# Designing a minibinder against a BolA family protein

How does a small protein hold a surface that is part helix and part strand? The target, a BolA family transcriptional regulator from the Erythrobacter/Porphyrobacter group, offers backbone groups for hydrogen bonding beside a helix that mixes charged and nonpolar side chains. A binder has to accommodate both.

The target sequence is: MPMTASQIEEAILTALPGARVELTDLAGDDDHWAATVTAPQFAGLSRVAQHKLVYNALGGRMGGVLHALQVTTVVPK

The starting binder, 69 residues long, is: SETALEIFLKGFDKVIKILDKTDDDYDLILKVKEDGGNPIYYILLILNGKTYTYDITNDEFYDDFKLII

Predicted structure:
């Protein structure tokens, strides 16, 4: 059963309270997603550390219901 | 057996020094291919208009990835 955009957003927001999540369905198939995540928790972190926080939120969901996730991180102003 | 999260974190550690060297914008794609129940896990790096593929499962760097490692 594929994850919906709302389920992806909910998973990210649970791990990163206060984040904003913009999702794009890369292939129109509910299986290949791009996420742009803007989160206050990124402030002061390297870009590598920022990506790790997103991986921790969703990486365990990969396979079965989610097969591709493109990640872009943004530090809020 | 490793979880998907452990696999992706291990793969990320393999590409981390490339990511730490650049101030250029990049995107990462976490990808899994499930053929016949034997998943293959990838990290794709999009950097300067090029895509570089690391096959985590087989520990193989594809394309020009070796040129930037």
């Amino acid at each position: 059963m594929p994850m919906t955009a709302s389920q992806i957003e909910e998973a990210i927001l649970t791990a990163l309270p206060g984040a904003r999540v913009e999702l794009t369905d890369l292939a129109g198939d509910d299986d290949h997603w791009a996420a742009t995540v803007t989160a206050p928790q990124f402030a002061g972190l390297s870009r590598v550390a920022q990506h790790k926080l997103v991986y921790n939120a969703l990486g365990g969901r990969m396979g079965g219901v989610l097969h591709a996730l493109q990640v872009t991180t943004v530090v809020p102003k | 057996s490793e979880t998907a999260l452990e696999i992706f974190l291990k793969g990320f550690d393999k590409v981390i020094k490339i990511l730490d060297k650049t101030d250029d914008d990049y995107d990462l794609i976490l990808k899994v291919k499930e053929d016949g129940g034997n998943p293959i896990y990838y990290i794709l790096l999009i950097l300067n208009g090029k895509t570089y593929t690391y096959d985590i499962t087989n520990d193989e760097f594809y394309d020009d990835f070796k040129l930037i490692i």

Every structure and change in binding described here comes from computation, and none from measurement.

Initially, the binder's first helix lies against the target's helix, and its first strand pairs with the target's backbone at His67, Leu69 and Val71. Each variant is compared with the baseline, the best design so far. Edited residues always belong to the binder, and the residues they contact belong to the target.

1. The first variant changes threonine 22 to glutamate, leucine 28 to isoleucine and leucine 30 to alanine. Thr22, in a loop, has no steady contact, while strand residues Leu28 and Leu30 rest on His51 and Tyr55, respectively. Is this variant predicted to bind more strongly? Yes, and it becomes the baseline. Ile28 touches both rings, the backbone at 28 and 30 hydrogen-bonds to Tyr55, and Glu22 grazes Arg47 and Val48. The small alanine may let Tyr55 approach the strand, though no edit is tested alone.

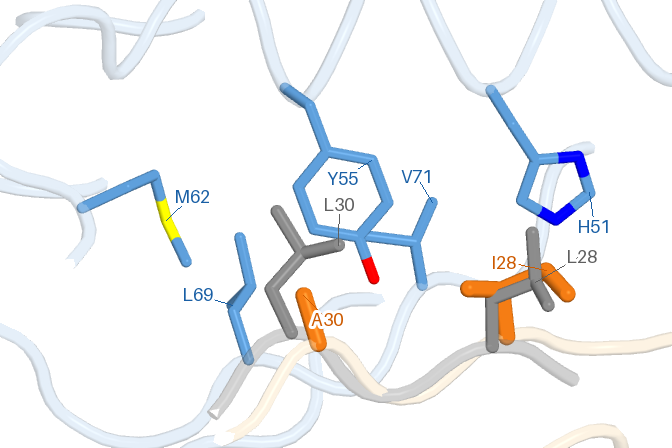
Leucine 28 to isoleucine and leucine 30 to alanine near the target's His51 and Tyr55, with old side chains gray, new ones orange and target residues blue. Dashes in these pictures mark polar contacts in a single prediction; only those that persist from model to model count as bonds in the text.

2. Loop residue Asp25 forms a salt bridge with Arg47, and the binder's Tyr52, in its third strand, has no steady contact. Should aspartate 25 to proline and tyrosine 52 to histidine go forward? No; they are predicted to undermine binding. Pro25 only brushes Arg47, and His52 stays out of contact. Losing the charge pair is a plausible cause.

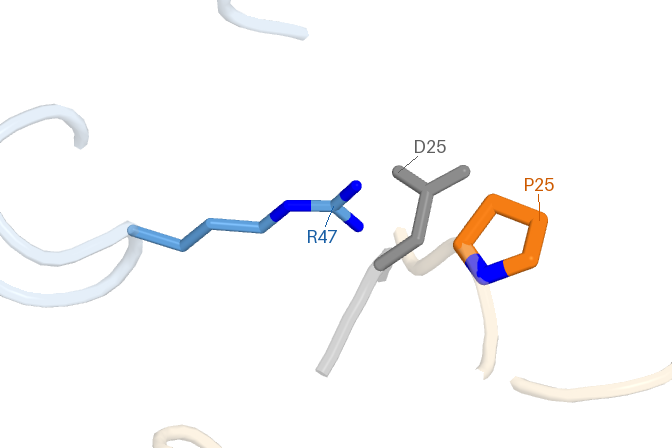
Aspartate 25 to proline beside the target's Arg47.

3. Next come glutamate 22 to aspartate, aspartate 27 to proline and glutamate 34 to methionine. Asp27 hydrogen-bonds to Thr72, while Glu22 grazes Arg47 and Val48, and Glu34 grazes Gly63 and His67. Is this a poorer binder? Yes, far poorer by prediction, and no reliable pose emerges. Proline lacks a backbone NH and may distort the pairing strand, but that remains a guess.

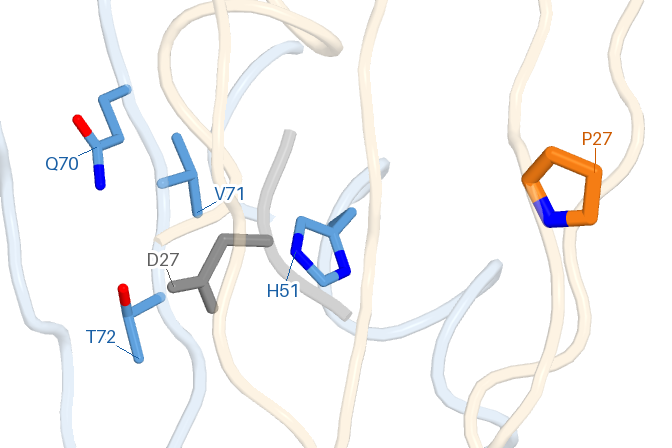
Aspartate 27 to proline near the target's Gln70, Val71 and Thr72, with the variant overlaid on the baseline's pose.

4. Helix residue Leu5 lies on Tyr55 and Gly59, loop residue Tyr26 lies on Arg47 and His51, and Glu34 makes only glancing contact. What is expected from leucine 5 to phenylalanine, tyrosine 26 to tryptophan and glutamate 34 to histidine? Probably diminished binding. Phe5 adds Asn56, and Trp26 and His34 form hydrogen bonds, but the binder's Asp27 loses Thr72 and its Ile28 loses His51. The larger rings may nudge the strand out of place.

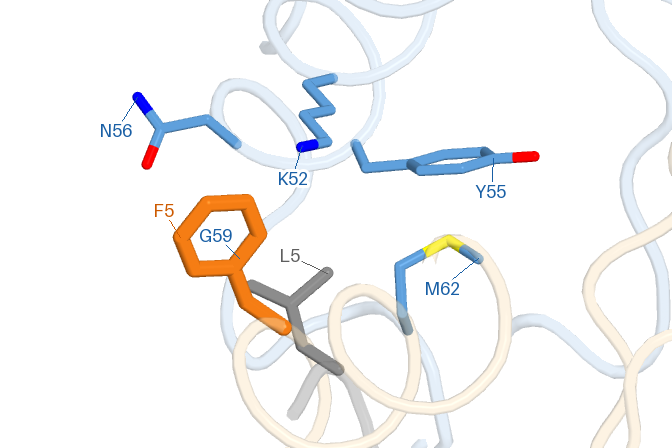
Leucine 5 to phenylalanine near the target's Tyr55, Asn56 and Gly59.

5. This variant changes isoleucine 29 to leucine and leucine 67 to tyrosine. Ile29, in the strand, touches Gln70; Leu67, in the binder's second helix, has no steady contact. Does the model make it a stronger binder? Yes, far stronger, so it becomes the baseline. Leu29 spans Ala68, Leu69 and Gln70, while Tyr67 stays off the target. Branching farther from the backbone may let leucine cover more of the target's strand, although Tyr67 could help indirectly.

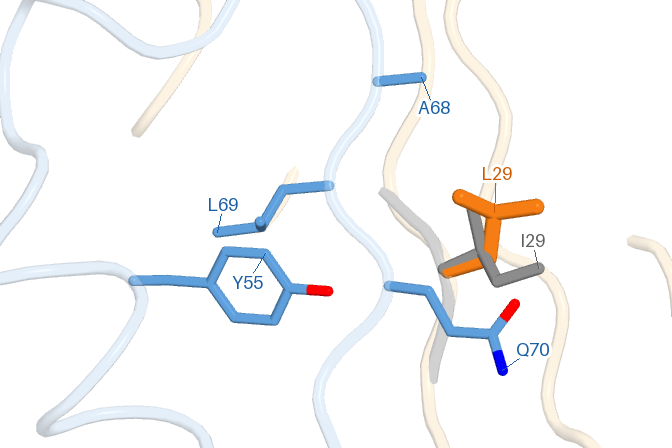
Isoleucine 29 to leucine beside the target's Ala68, Leu69 and Gln70.

6. Helix residue Phe12 touches Val48, His51 and Lys52, while Tyr26 touches Arg47 and His51 and hydrogen-bonds to the Val48 backbone. Should phenylalanine 12 to leucine and tyrosine 26 to phenylalanine be kept? Yes; they are predicted to boost binding, and both enter the baseline. Leu12 touches only Val48, and Phe26 trades the hydrogen bond for nonpolar contact with Val48. The trimmed pair may fit more comfortably around this valine.

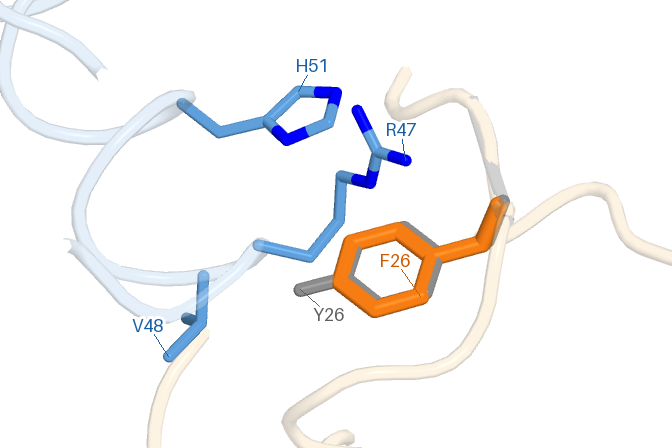
Tyrosine 26 to phenylalanine beside the target's Arg47, Val48 and His51.

7. The edits here are leucine 5 to methionine and glutamate 22 to aspartate. Leu5 rests on Tyr55 and Gly59; Glu22 by now lies against Ser46 and Val48, with backbone hydrogen bonds to Arg47 and Val48. Is predicted binding poorer? Yes, poorer. Met5 additionally reaches Met62, but Asp22 keeps only the bond to Arg47. The shorter side chain may seat the loop less well.

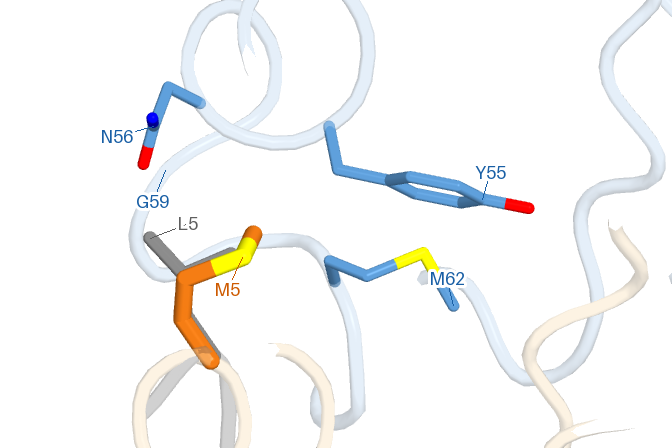
Leucine 5 to methionine near the target's Tyr55, Gly59 and Met62.

8. Helix residue Leu9 touches Lys52, loop residue Asp23 touches Ser46, and Ile28 touches His51 and Tyr55. What should we expect of leucine 9 to valine, aspartate 23 to tyrosine and isoleucine 28 to valine? Probably much diminished binding. Both valines keep their packing partners, but position 28 loses its hydrogen bond to Tyr55, Tyr23 makes no steady contact, and the Asp25 salt bridge to Arg47 disappears. A disturbed loop and thinner packing could both contribute.

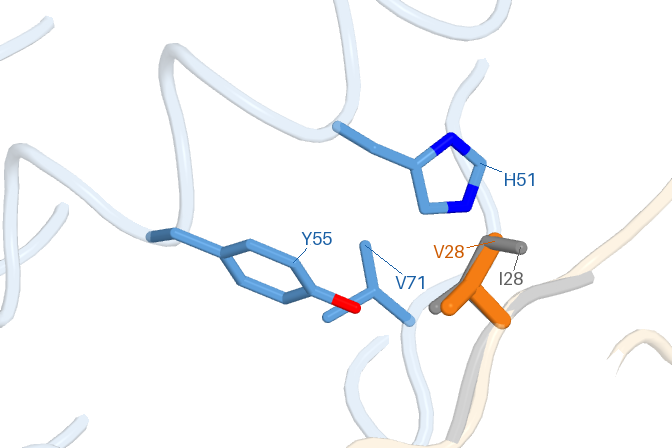
Isoleucine 28 to valine near the target's His51, Tyr55 and Val71.

9. Two strand edits follow, aspartate 27 to glutamine and valine 32 to serine. Asp27 hydrogen-bonds to Thr72, and Val32 sits against Gly63 and His67. Is the variant modelled as stronger? No, much weaker. Gln27 bonds to Gln70 instead, and Ser32 gains a hydrogen bond to the His67 backbone but loses valine's packing. The new polar contacts, which compete with water, may not repay those losses.

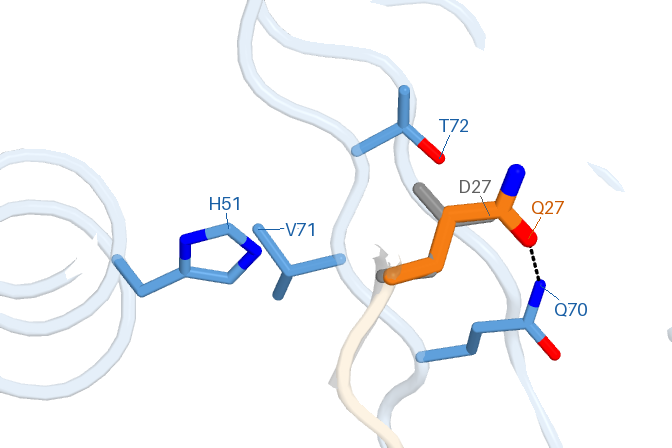
Aspartate 27 to glutamine near the target's Gln70 and Thr72.

10. Leu12 rests on Val48, its neighbor Asp13 forms a salt bridge with Lys52, and Ile28 meets His51 and Tyr55. Should leucine 12 to tyrosine, aspartate 13 to glutamine and isoleucine 28 to tyrosine be adopted? No; predicted binding falls sharply. The model cannot place this variant with confidence, so crowding by two new rings and the loss of a charge pair are only possible explanations.

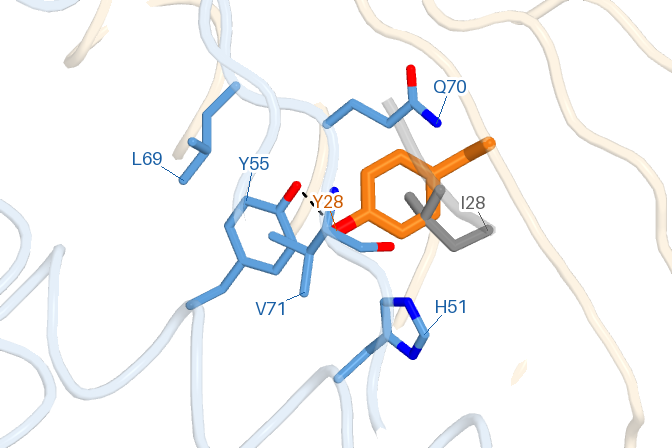
Isoleucine 28 to tyrosine near the target's His51, Tyr55 and Val71.

11. This variant pairs isoleucine 28 to valine with leucine 29 to alanine. Ile28 covers His51 and Tyr55, and Leu29 covers Ala68, Leu69 and Gln70. Is it computed to be a poorer binder? Yes, far poorer. Val28 keeps the same partners, but Ala29 reaches only Gln70. A lone methyl group probably leaves too much of the target's strand uncovered.

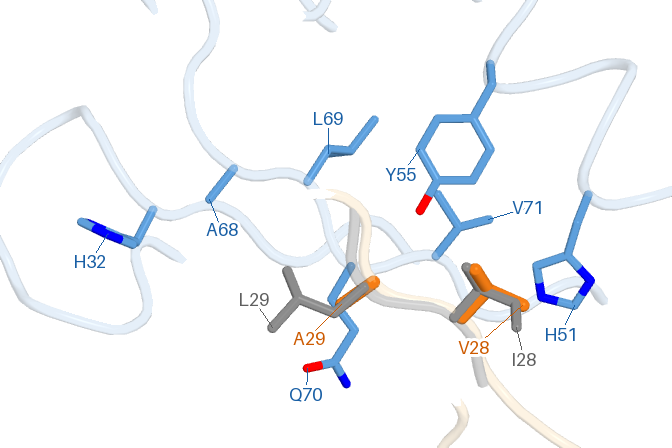
Isoleucine 28 to valine and leucine 29 to alanine near the target's His51, Tyr55, Ala68 and Gln70.

12. Helix residue Phe8 lies against Met62, and strand residue Asp35 has no steady contact. What is the expected outcome of phenylalanine 8 to isoleucine with aspartate 35 to glutamate? Probably much weaker binding. Ile8 still touches Met62 and Glu35 stays clear, so the contacts do not explain the drop. A flat aromatic ring may simply suit methionine better.

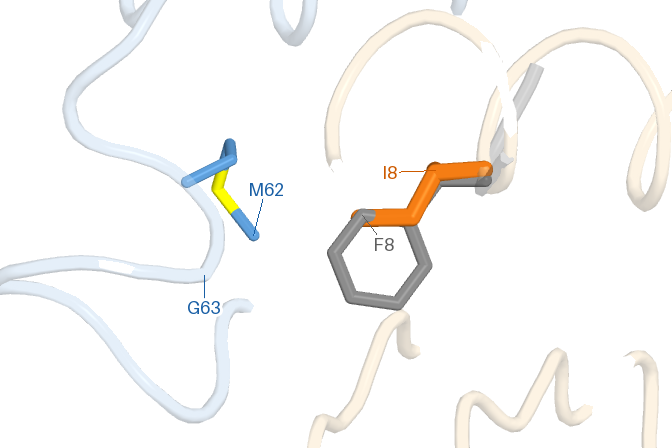
Phenylalanine 8 to isoleucine beside the target's Met62 and Gly63.

13. Now consider leucine 9 to isoleucine, isoleucine 16 to threonine and leucine 29 to arginine. Leu9 touches Lys52, helix residue Ile16 touches Val48, and Leu29 spans Ala68 through Gln70. Is predicted binding stronger? No, far weaker. Ile9 and Thr16 keep their partners, while Arg29 hydrogen-bonds to Gln70 but loses Ala68 and Leu69. Polar groups at 16 and 29 probably suit these nonpolar patches poorly.

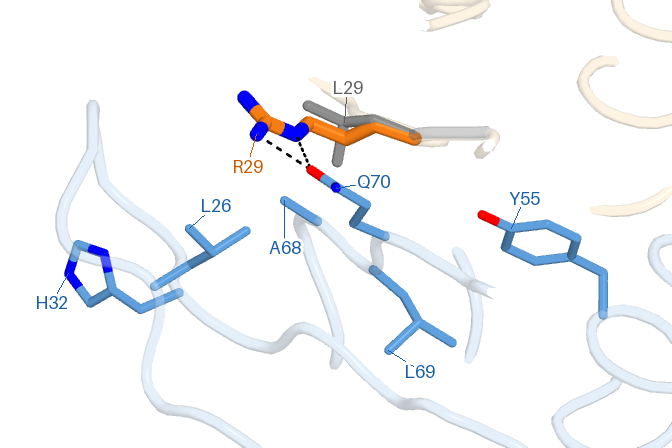
Leucine 29 to arginine near the target's Ala68, Leu69 and Gln70.

14. Leu5 sits on Tyr55 and Gly59, and Glu22 holds the stretch from Ser46 to Val48. Should leucine 5 to methionine and glutamate 22 to glutamine go forward? No; they are predicted to undermine binding severely. Met5 again reaches Met62, but Gln22 loses both backbone bonds and only skims the target. Variant 7 differs only in having aspartate here and suffers less, suggesting that negative charge near Arg47 helps position the loop.

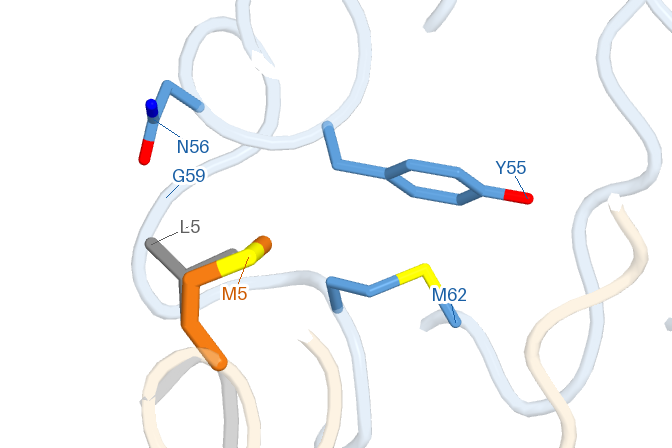
Leucine 5 to methionine near the target's Tyr55, Asn56, Gly59 and Met62.

15. The edits are phenylalanine 8 to leucine, phenylalanine 26 to aspartate and isoleucine 28 to phenylalanine. Phe8 touches Met62, Phe26 touches Arg47, Val48 and His51, and Ile28 touches His51 and Tyr55. Is this a poorer binder in the model? Yes, by a wide margin. Leu8 and Asp26 make only faint contact, Phe28 loses Tyr55, and the Asp25 salt bridge breaks. Packing lost at several places is the likely cost, and another acid near Arg47 does not offset it.

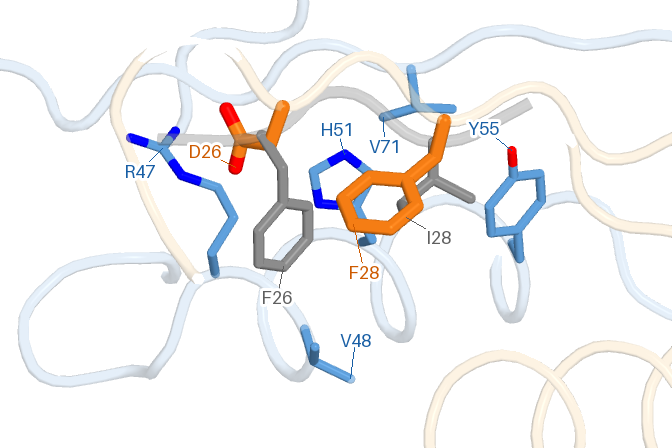
Isoleucine 28 to phenylalanine and phenylalanine 26 to aspartate near the target's Arg47, Val48, His51 and Tyr55.

16. Leu5 and Ile28 both touch Tyr55, one from the helix and one from the strand. What is expected of leucine 5 to methionine with isoleucine 28 to valine? Probably diminished binding. Met5 adds Met62 and Val28 keeps its partners, but the binder's Leu12 loses Val48. Packing may loosen, though neither edit is ever tested alone. Variant 11 shares Val28 and fares worse, hinting that its alanine at 29 is costly.

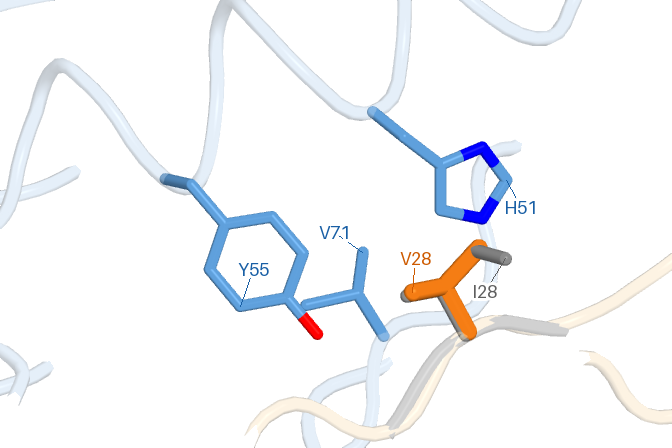
Isoleucine 28 to valine beside the target's His51, Tyr55 and Val71.

The best design overall is variant 6, which carries Leu12, Glu22, Phe26, Ile28, Leu29, Ala30 and Tyr67. It is predicted to bind far better than the start, with a confidently modelled interface.

Its sequence is: SETALEIFLKGLDKVIKILDKEDDDFDILAKVKEDGGNPIYYILLILNGKTYTYDITNDEFYDDFKYII

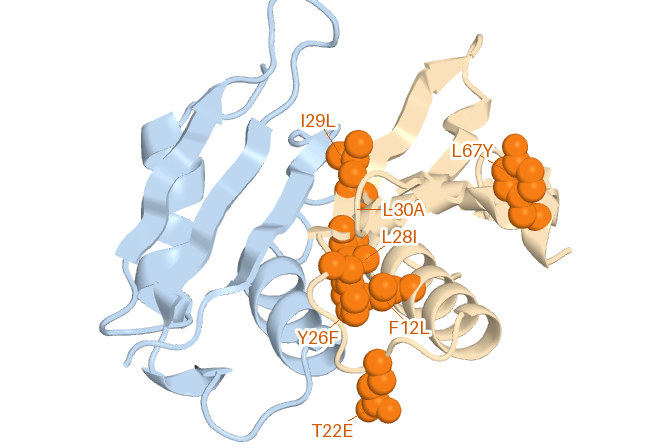
The whole final complex, with the target pale blue, the binder pale orange and side chains that differ from the start as orange spheres.

What does this target want? The predictions favor a binder strand paired with the target's His67, Leu69 and Val71. That strand does best with isoleucine at 28 against His51 and Tyr55, leucine at 29 across Ala68 to Gln70, a small alanine at 30 and a nonpolar valine at 32. They also favor nonpolar cover for the target's Val48 from the binder's Leu12, Ile16 and Phe26, with Leu5 on Tyr55 and Phe8 on Met62. Around this core, the binder's acids Asp13, Asp25 and Asp27 meet Lys52, Arg47 and Thr72, respectively, while Glu22 seats the loop.

Since edits come in groups, the cautions are inferences: avoid proline in the loop or pairing strand, aromatic bulk at 28, small or charged residues at 29, neutralizing the acids, and trading nonpolar packing for an extra hydrogen bond.